The target is small ribosomal subunit protein bS16, from Bacteria candidate phyla.

Target sequence: MLRIRLTRVGKRNNSHFRVVVAEHSRPVKGKFLELLGTYNPIKKDIVLNKERIAHWISNGAAPSQTVARLLKNNGMEGMEKFIKHVTFTKKTEEAAA

Starting minibinder sequence: DMTINEFYDEIYEAYDKKLSKEELFKIFLNFFNKQVKKGKYDESLKFMFMMIEEDPDIFDYAFENIDKFSKKGRKKFLELYKEYVLEQ

Predicted structure:
Amino acid sequence: MLRIRLTRVGKRNNSHFRVVVAEHSRPVKGKFLELLGTYNPIKKDIVLNKERIAHWISNGAAPSQTVARLLKNNGMEGMEKFIKHVTFTKKTEEAAA
Amino acid sequence: DMTINEFYDEIYEAYDKKLSKEELFKIFLNFFNKQVKKGKYDESLKFMFMMIEEDPDIFDYAFENIDKFSKKGRKKFLELYKEYVLEQ
């Protein structure tokens, strides 16, 4: 099964994440099929190839809940179904608040 | 004592060796409580949190064992959960 997930990269004082599509059971530093973006949670820097991510999702790849939250917060719709702890859509969140 | 890179090296090695979620959680817990106690919890704690969030089995195990955190560690872990999971 293919997953879209974060993998840690970088040097000791400059760690960040890559967003990749890879086989579910692969180690983080192992093989991946495509690089889909980068994320630095400290600097809050993010780069996402939303078209390629949407392509993989439409073909059955599942984003991790972390990736789904990042995609949602950066303008991709339809990610709520991948996020276990939050109700769907902004409208549902606003109604619950 | 240990840097964020030492945590990542240890946890990735443990993952490569297919250690159990219990063992992975113990590695995380040891580093997390230590960093919270030292007051160096901003950057390294965020990376530690994101690392285990990527694995739902470990993440759920952490909530099942929330009492294993130190008092300050528990508070910080739940703050990160609220920040990155609930409130994004």

All structures and outcomes here are computed rather than measured, and real binding may differ.

## Design 1

Combining p.Asn5Glu, p.Glu53Trp, p.Glu54Thr and p.Tyr84Ile is predicted to render the starting binder less potent at binding the target. Originally, binder Glu53 forms a salt bridge with target Arg69, while binder Asn5, Glu54 and the Tyr84 backbone hydrogen-bond to target Arg8, Ser64 and Arg69, respectively. The variant cannot be placed reliably on the target, and no single mutation can be blamed. The starting design is kept.

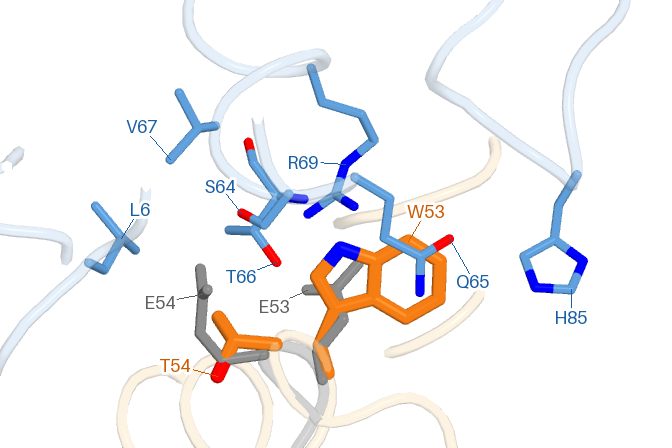
p.Glu54Thr and p.Glu53Trp laid onto the earlier pose, with old side chains gray, new ones orange and target residues, including Ser64, Thr66 and Arg69, blue. These views use one predicted model apiece and draw its polar contacts as dashes; the text goes by what most predictions agree on, which may be fewer bonds.

## Design 2

The variant carrying p.Phe47Leu, p.Glu53Arg, p.Glu54His and p.Val85Leu is expected to bind less tightly than the starting design. Binder Phe47 rests against target Ser15, His16, Phe17, Pro41 and Ile42, whereas binder Val85 only grazes the target. The variant's position is uncertain, but leucine may fill the Phe47 site less fully, and an arginine at 53 may repel target Arg69. The mutations are dropped.

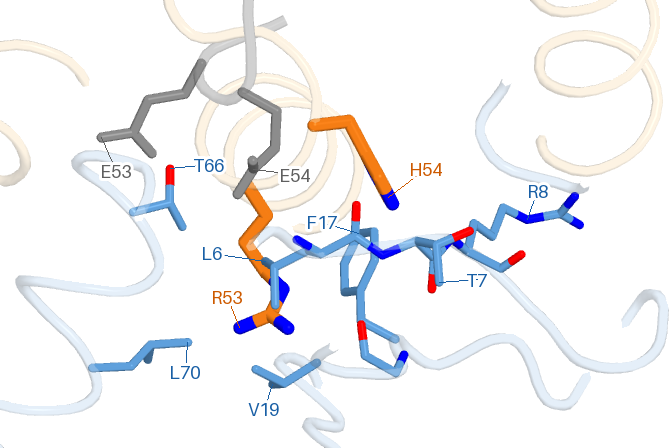
p.Glu54His and p.Glu53Arg laid onto the earlier pose, near target Leu6, Phe17 and Thr66.

## Design 3

Consider p.Glu53Val with p.Leu86Val, a pair that worsens predicted binding and leaves no dependable model of the complex. Binder Leu86 scarcely reaches the target, but Glu53 bonds to target Thr66 and Arg69. Valine's side chain can supply neither the hydrogen bond nor the salt bridge, making position 53 the likelier cause, though it is not isolated. The starting design stands.

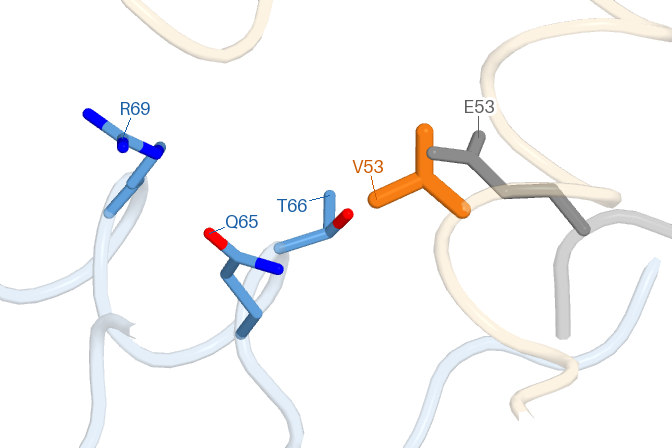
p.Glu53Val beside target Gln65, Thr66 and Arg69.

## Design 4

Under p.Asn5Gln, p.Asp16Trp, p.Glu54Tyr and p.Tyr84Glu, computed affinity moves downward. Binder Asp16 has no lasting target contact, but the other mutated positions all make hydrogen bonds across the interface. Binder Glu54 sits by target Leu6 and Ser64, where a tyrosine ring may fit poorly. The variant's placement is too uncertain to confirm this, and it is set aside.

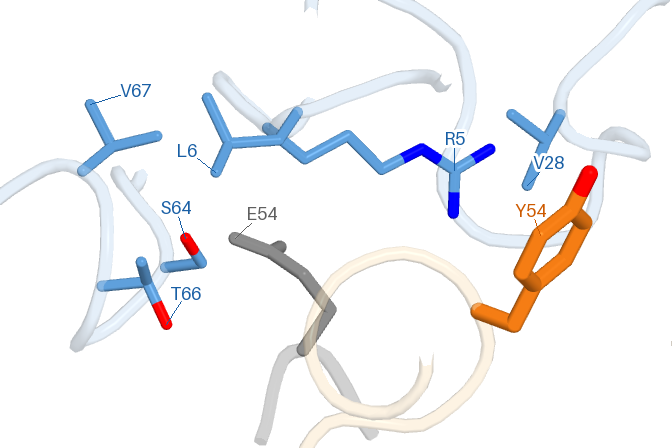
p.Glu54Tyr laid onto the earlier pose, near target Leu6, Ser64 and Thr66.

## Design 5

The mutation p.Asn5Asp, within the binder's first helix, strongly favors predicted binding. The hydrogen bond from Asn5 to target Arg8 becomes a salt bridge. Aspartate has nearly the shape of asparagine, so it probably adds charge attraction without needing more room.

Other contacts appear too: binder Ile4 meets target Arg8, and the backbones of binder Glu53 and Glu54 hydrogen-bond to target Gln65 and Thr66, respectively. This becomes the best design so far, and Asp5 is carried forward.

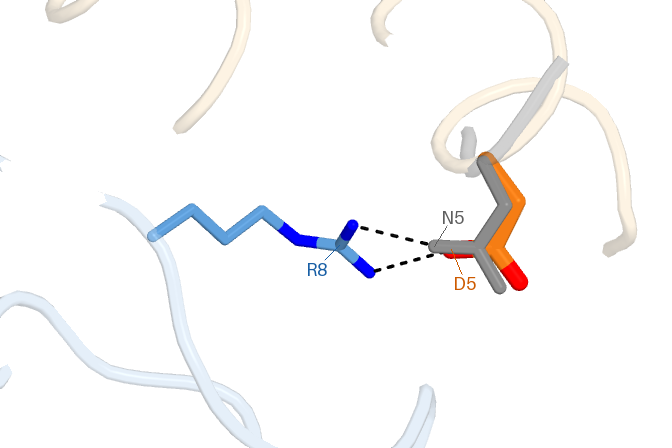
p.Asn5Asp beside target Arg8, with the old binder laid onto the new pose.

## Design 6

Once p.Ile27Met is introduced into the Asp5 design, the modelled interaction weakens sharply. Binder Ile27, in helix 2, has no consistent contact with the target, yet the variant finds no well-defined binding position. The contacts do not explain this result, and the mutation is not adopted.

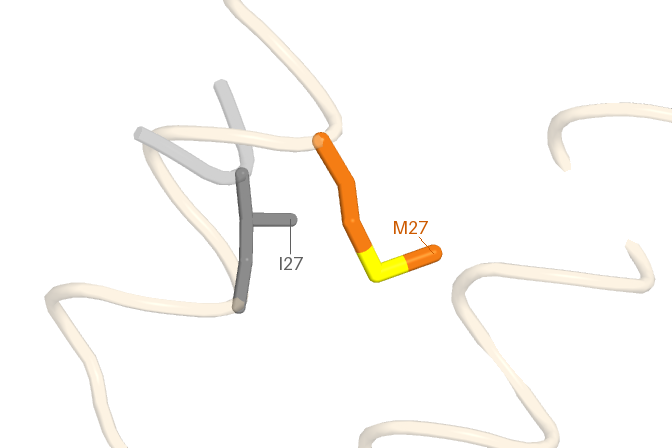
p.Ile27Met, with no target residue close enough to be drawn.

## Design 7

Together, p.Phe47Met and p.Tyr84Phe are predicted to render the binder less potent than the best design so far. Binder Met47 keeps target Ser15, His16, Phe17 and Pro41 but loses Arg8 and Ile42. Binder Phe84 lies against target Pro41 but lacks the hydroxyl to hydrogen-bond to its backbone, and the tyrosine's contacts with target Lys44 and Arg69 disappear. Binder Glu53 and Pro56 also lose contacts with target Gln65. Either mutation could be responsible, and the pair is dropped.

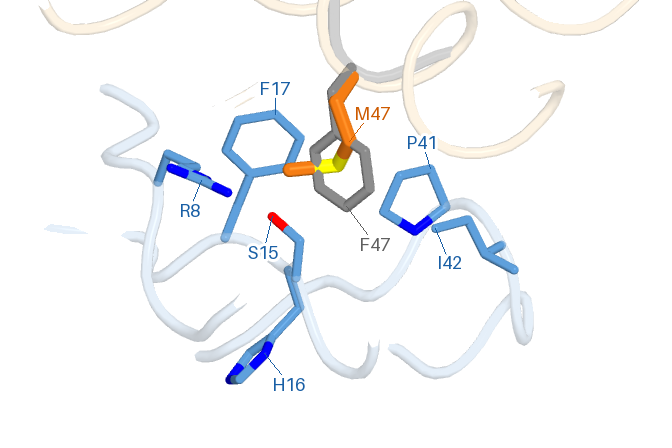
p.Phe47Met among target Arg8, Phe17, Pro41 and Ile42.

## Design 8

The p.Pro56Gln variant is expected to bind far less tightly than the best design so far. Binder Pro56, in helix 4, leans on target Gln65, and with glutamine the complex is no longer reliably defined. Proline restricts the backbone, which may matter in this particular sequence, but its contact alone does not explain the loss. The Asp5 design is kept.

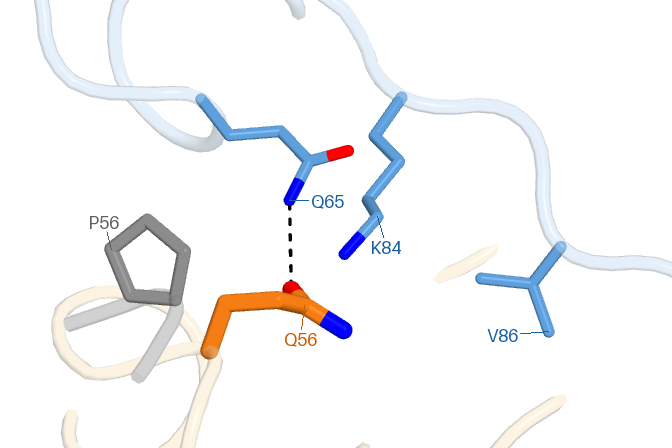
p.Pro56Gln near target Gln65, Lys84 and Val86.

## Design 9

Consider p.Tyr15Phe, p.Phe47Trp, p.Glu83Arg and p.Glu87Lys, which together greatly worsen predicted binding. Binder Tyr15 lies against target Arg26 and Pro27, binder Glu83 pairs with target Lys44, and binder Glu87 has no regular partner. No trustworthy complex emerges. Tryptophan may crowd the Phe47 site, and arginine at 83 would turn a salt bridge into a meeting of like charges. None of the mutations is retained.

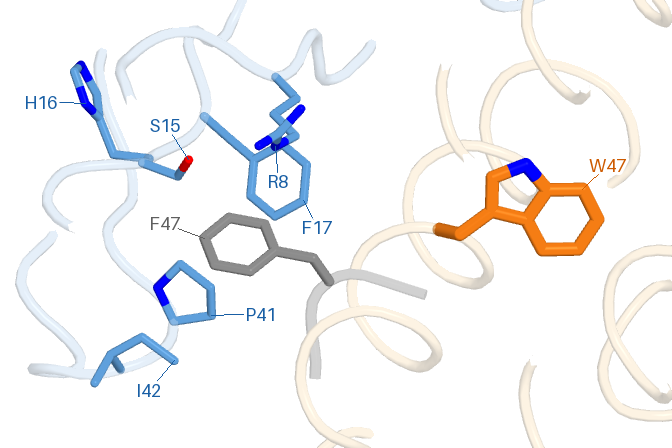
p.Phe47Trp laid onto the earlier pose, among target His16, Phe17, Pro41 and Ile42.

## Design 10

Under p.Glu53Thr, p.Glu54Val, p.Leu78Val and p.Leu86Tyr, computed affinity moves steeply downward. The binder's adjacent glutamates hold a polar network with target Ser64, Gln65, Thr66, Arg69 and the Leu6 backbone. Binder Leu78 touches target Ala95, while binder Leu86 has no stable contact. Short, uncharged replacements probably cannot sustain the network, although the variant's own contacts are unresolved. It is discarded.

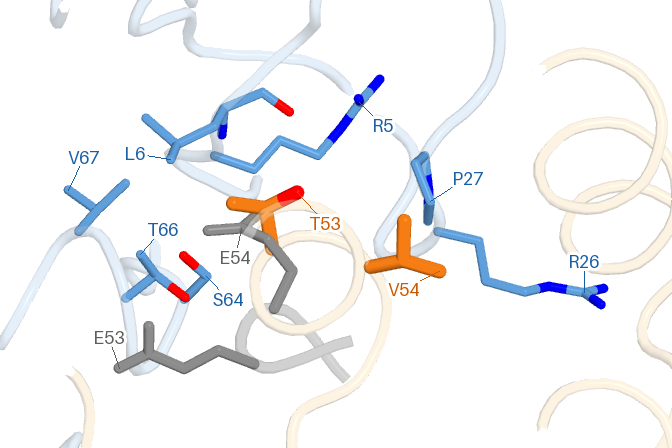
p.Glu53Thr and p.Glu54Val laid onto the earlier pose, near target Leu6, Ser64 and Thr66.

## Design 11

The set p.Asp1Asn, p.Phe47Tyr, p.Glu53Leu and p.Glu83Ser strongly disfavors predicted binding, leaving the binder's placement in doubt. Binder Asp1 only brushes target Arg12 and Asn13, but binder Glu53 and Glu83 form salt bridges with target Arg69 and Lys44. Losing those charges is a plausible cause, as is adding a hydroxyl to the closely surrounded ring at 47. The set is dropped.

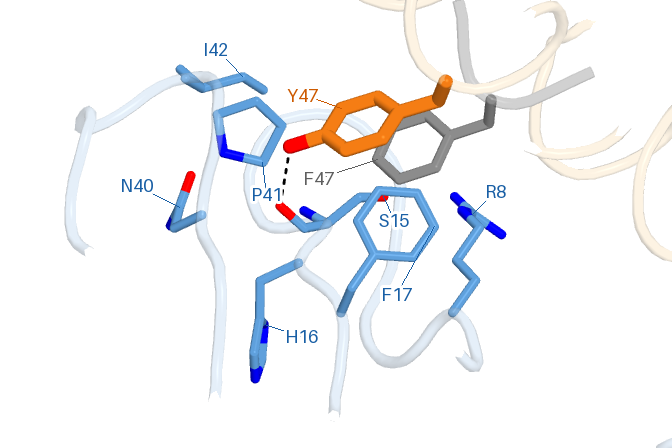
p.Phe47Tyr among target Phe17, Asn40, Pro41 and Ile42.

## Design 12

Once p.Glu53Tyr is introduced, the modelled interaction weakens greatly. Binder Tyr53 still contacts target Gln65 and Thr66, but offers target Arg69 a hydrogen bond in place of a salt bridge. Elsewhere, binder Tyr12 gains target Arg8 and binder Tyr81 gains target Val86, while binder Ile4 loses target Arg8 and binder Tyr12 and Tyr15 lose target Pro27.

This single mutation isolates position 53. It suggests, as Design 5 does, that these target arginines prefer a charged partner to a neutral one. Glu53 stays.

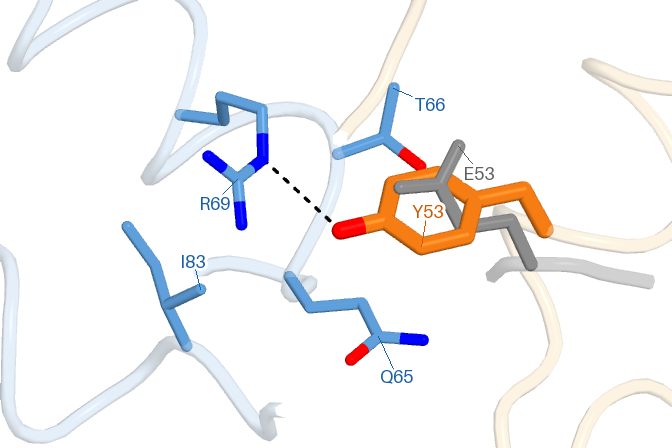
p.Glu53Tyr beside target Gln65, Thr66 and Arg69.

## Design 13

Combining p.Phe47Tyr, p.Phe59Ile, p.Phe63Tyr and p.Glu83Phe is predicted to render the binder far less potent. Binder Phe59 and Phe63, in helix 4, both rest on target Phe88. The mutations may disturb that aromatic cluster, besides altering the Phe47 site and removing the charge partner of target Lys44. No clear binding arrangement remains, and the variant is set aside.

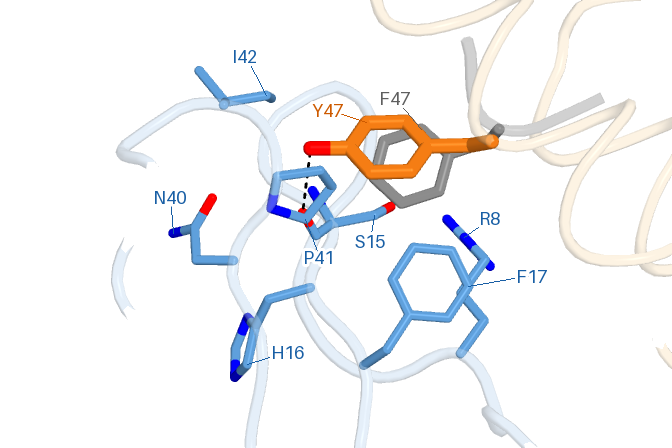
p.Phe47Tyr near target Ser15, His16, Phe17 and Pro41.

## Design 14

The variant with p.Phe47Tyr and p.Glu87Trp is expected to bind much less tightly than the best design so far, and it cannot be positioned with confidence. Since binder Glu87 makes no persistent target contact, suspicion falls on Tyr47, whose hydroxyl may be poorly accommodated near target Phe17, Pro41 and Ile42. An effect of the tryptophan cannot be excluded. Neither mutation is kept.

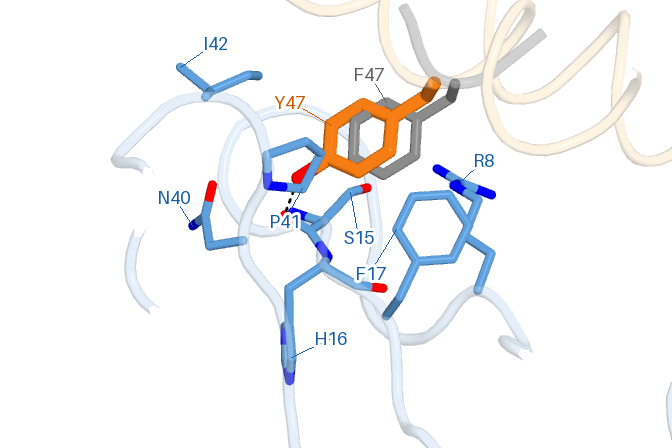
p.Phe47Tyr with target Arg8, Phe17, Asn40 and Ile42.

## Design 15

Consider p.Tyr81Glu, which severely worsens predicted binding. Binder Tyr81, in helix 5, lies against target Phe88, and the variant has no settled place on the target. Glutamate probably fails because it replaces a broad aromatic surface with a charge that is costly to bury beside a nonpolar ring. Tyr81 stays.

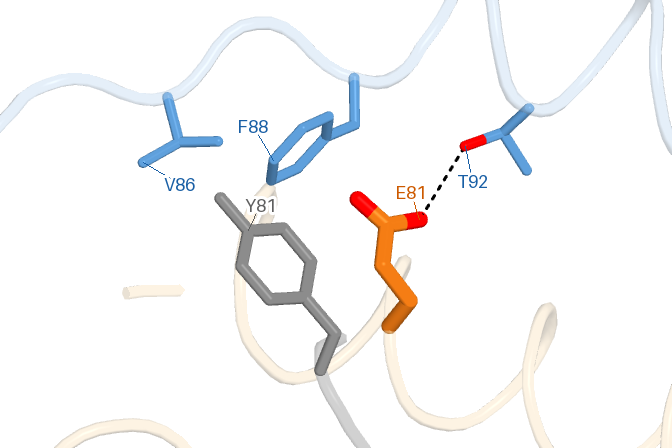
p.Tyr81Glu beside target Val86, Phe88 and Thr92.

## Design 16

Under p.Phe47Met and p.Met51Gln, computed affinity moves upward. Binder Met47 loses target Arg8 but keeps the rest of the phenylalanine's site, including Ile42. Binder Met51 rested on target Pro27, whereas Gln51 only skims target Phe17. In helix 1, binder Tyr12 now lies against target Arg8 and hydrogen-bonds to its backbone, while binder Ile4 leaves it. Binder Asp16 replaces Tyr12 and Tyr15 against target Pro27.

Met47 also appears in Design 7, so the different outcome may reflect keeping Tyr84, adding Gln51, or both. The two mutations join Asp5 in the best design so far.

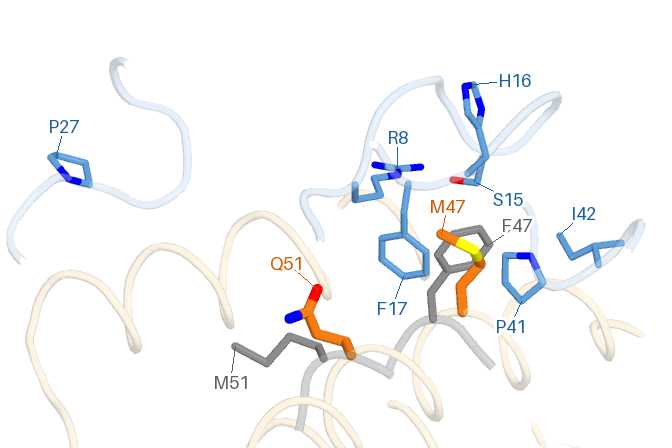
p.Phe47Met and p.Met51Gln near target Phe17, Pro27, Pro41 and Ile42.

## Design 17

The combination of p.Tyr8Phe, p.Glu10Arg, p.Ile27Met and p.Pro56Gln favors predicted binding relative to Design 16. Binder Phe8 keeps the tyrosine's contact with target Arg8, and binder Gln56 keeps the proline's contacts with target Gln65 and Lys84. Binder positions 10 and 27 lack regular target contacts before and after. The gains lie elsewhere: binder Asp5 meets target Lys11 and hydrogen-bonds to the Arg12 backbone, and binder Asp9 forms a salt bridge with target Lys29.

Both p.Ile27Met and p.Pro56Gln are strongly unfavorable alone in the Asp5 design, so their effects appear to depend on the surrounding sequence. No single mutation can take the credit, and all four are carried forward.

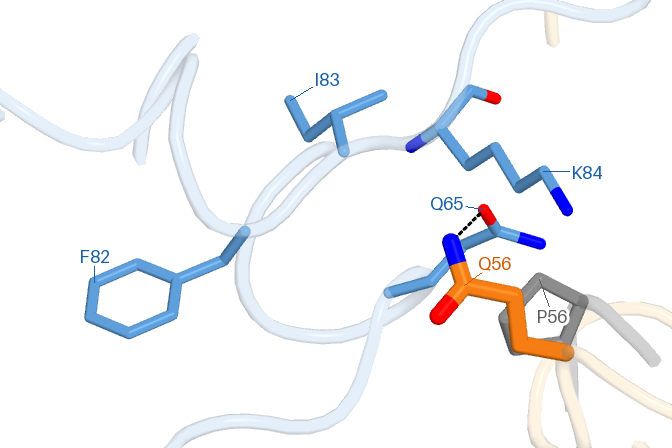
p.Pro56Gln beside target Gln65, Phe82, Ile83 and Lys84.

## Design 18

Once p.Met47Arg, p.Asp60Arg, p.Phe63Met and p.Tyr81Pro are introduced, the modelled interaction weakens drastically and no credible complex remains. In Design 17, binder Met47 reaches target Arg8 and binder Asp60 pairs with target Lys84, so both new arginines may meet repulsion. Binder Phe63 and Tyr81 rest on target Val86; their rings are lost, and proline may also distort helix 5. These causes cannot be separated, and the mutations are dropped.

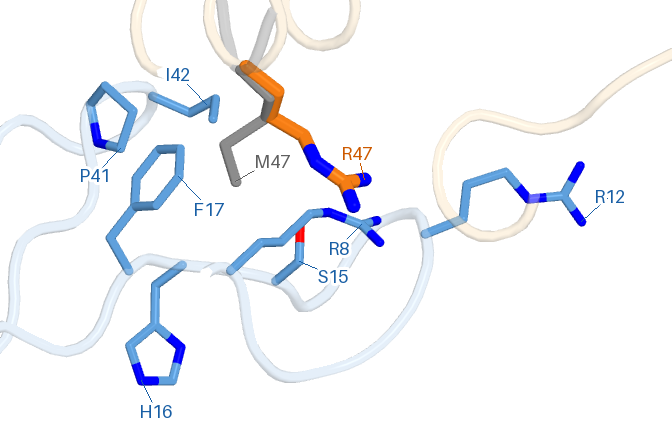
p.Met47Arg laid onto the earlier pose, among target Arg8, Arg12, Phe17 and Ile42.

## What the predictions favor

Design 17 is the best overall, with far better predicted binding than the start. It carries p.Asn5Asp, p.Tyr8Phe, p.Glu10Arg, p.Ile27Met, p.Phe47Met, p.Met51Gln and p.Pro56Gln, and its interface is modelled with confidence.

Final sequence: DMTIDEFFDRIYEAYDKKLSKEELFKMFLNFFNKQVKKGKYDESLKMMFMQIEEDQDIFDYAFENIDKFSKKGRKKFLELYKEYVLEQ

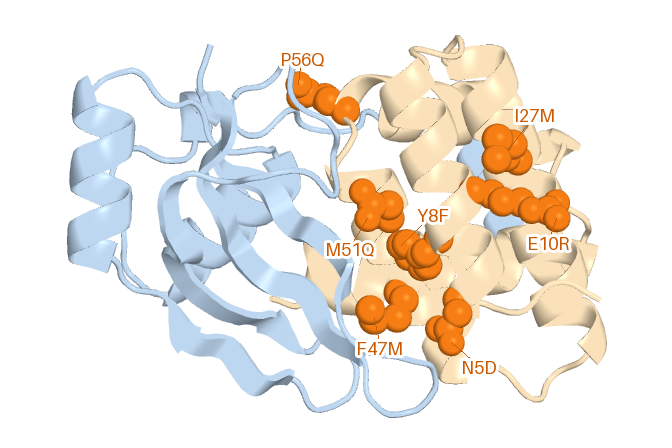
The whole final complex, with the target pale blue, the binder pale orange and side chains that differ from the start as orange spheres.

The predictions favor acidic side chains facing this target's basic ones. Single mutations support binder Asp5 against target Arg8 and binder Glu53 against target Arg69. Binder Asp9, Asp60 and Glu83 repeat the pattern with target Lys29, Lys84 and Lys44, and binder Glu54 hydrogen-bonds to target Leu6 and Ser64, though none of these is tested alone.

They also favor nonpolar packing: methionine or phenylalanine at binder position 47, against target Phe17, Pro41 and Ile42, and aromatic rings at binder positions 59, 63 and especially 81, around target Val86 and Phe88. Binder Tyr12 and Tyr84 combine packing with hydrogen bonds to the target backbone.

The changes to avoid, as modelled, are neutralizing or reversing the interface acids and replacing the ring at 81 with a charge or a proline. Tyrosine, tryptophan, leucine and arginine at 47 also fare poorly, although always alongside other mutations. Binder positions 27 and 56 have no fixed preference and need to be judged in the sequence that carries them.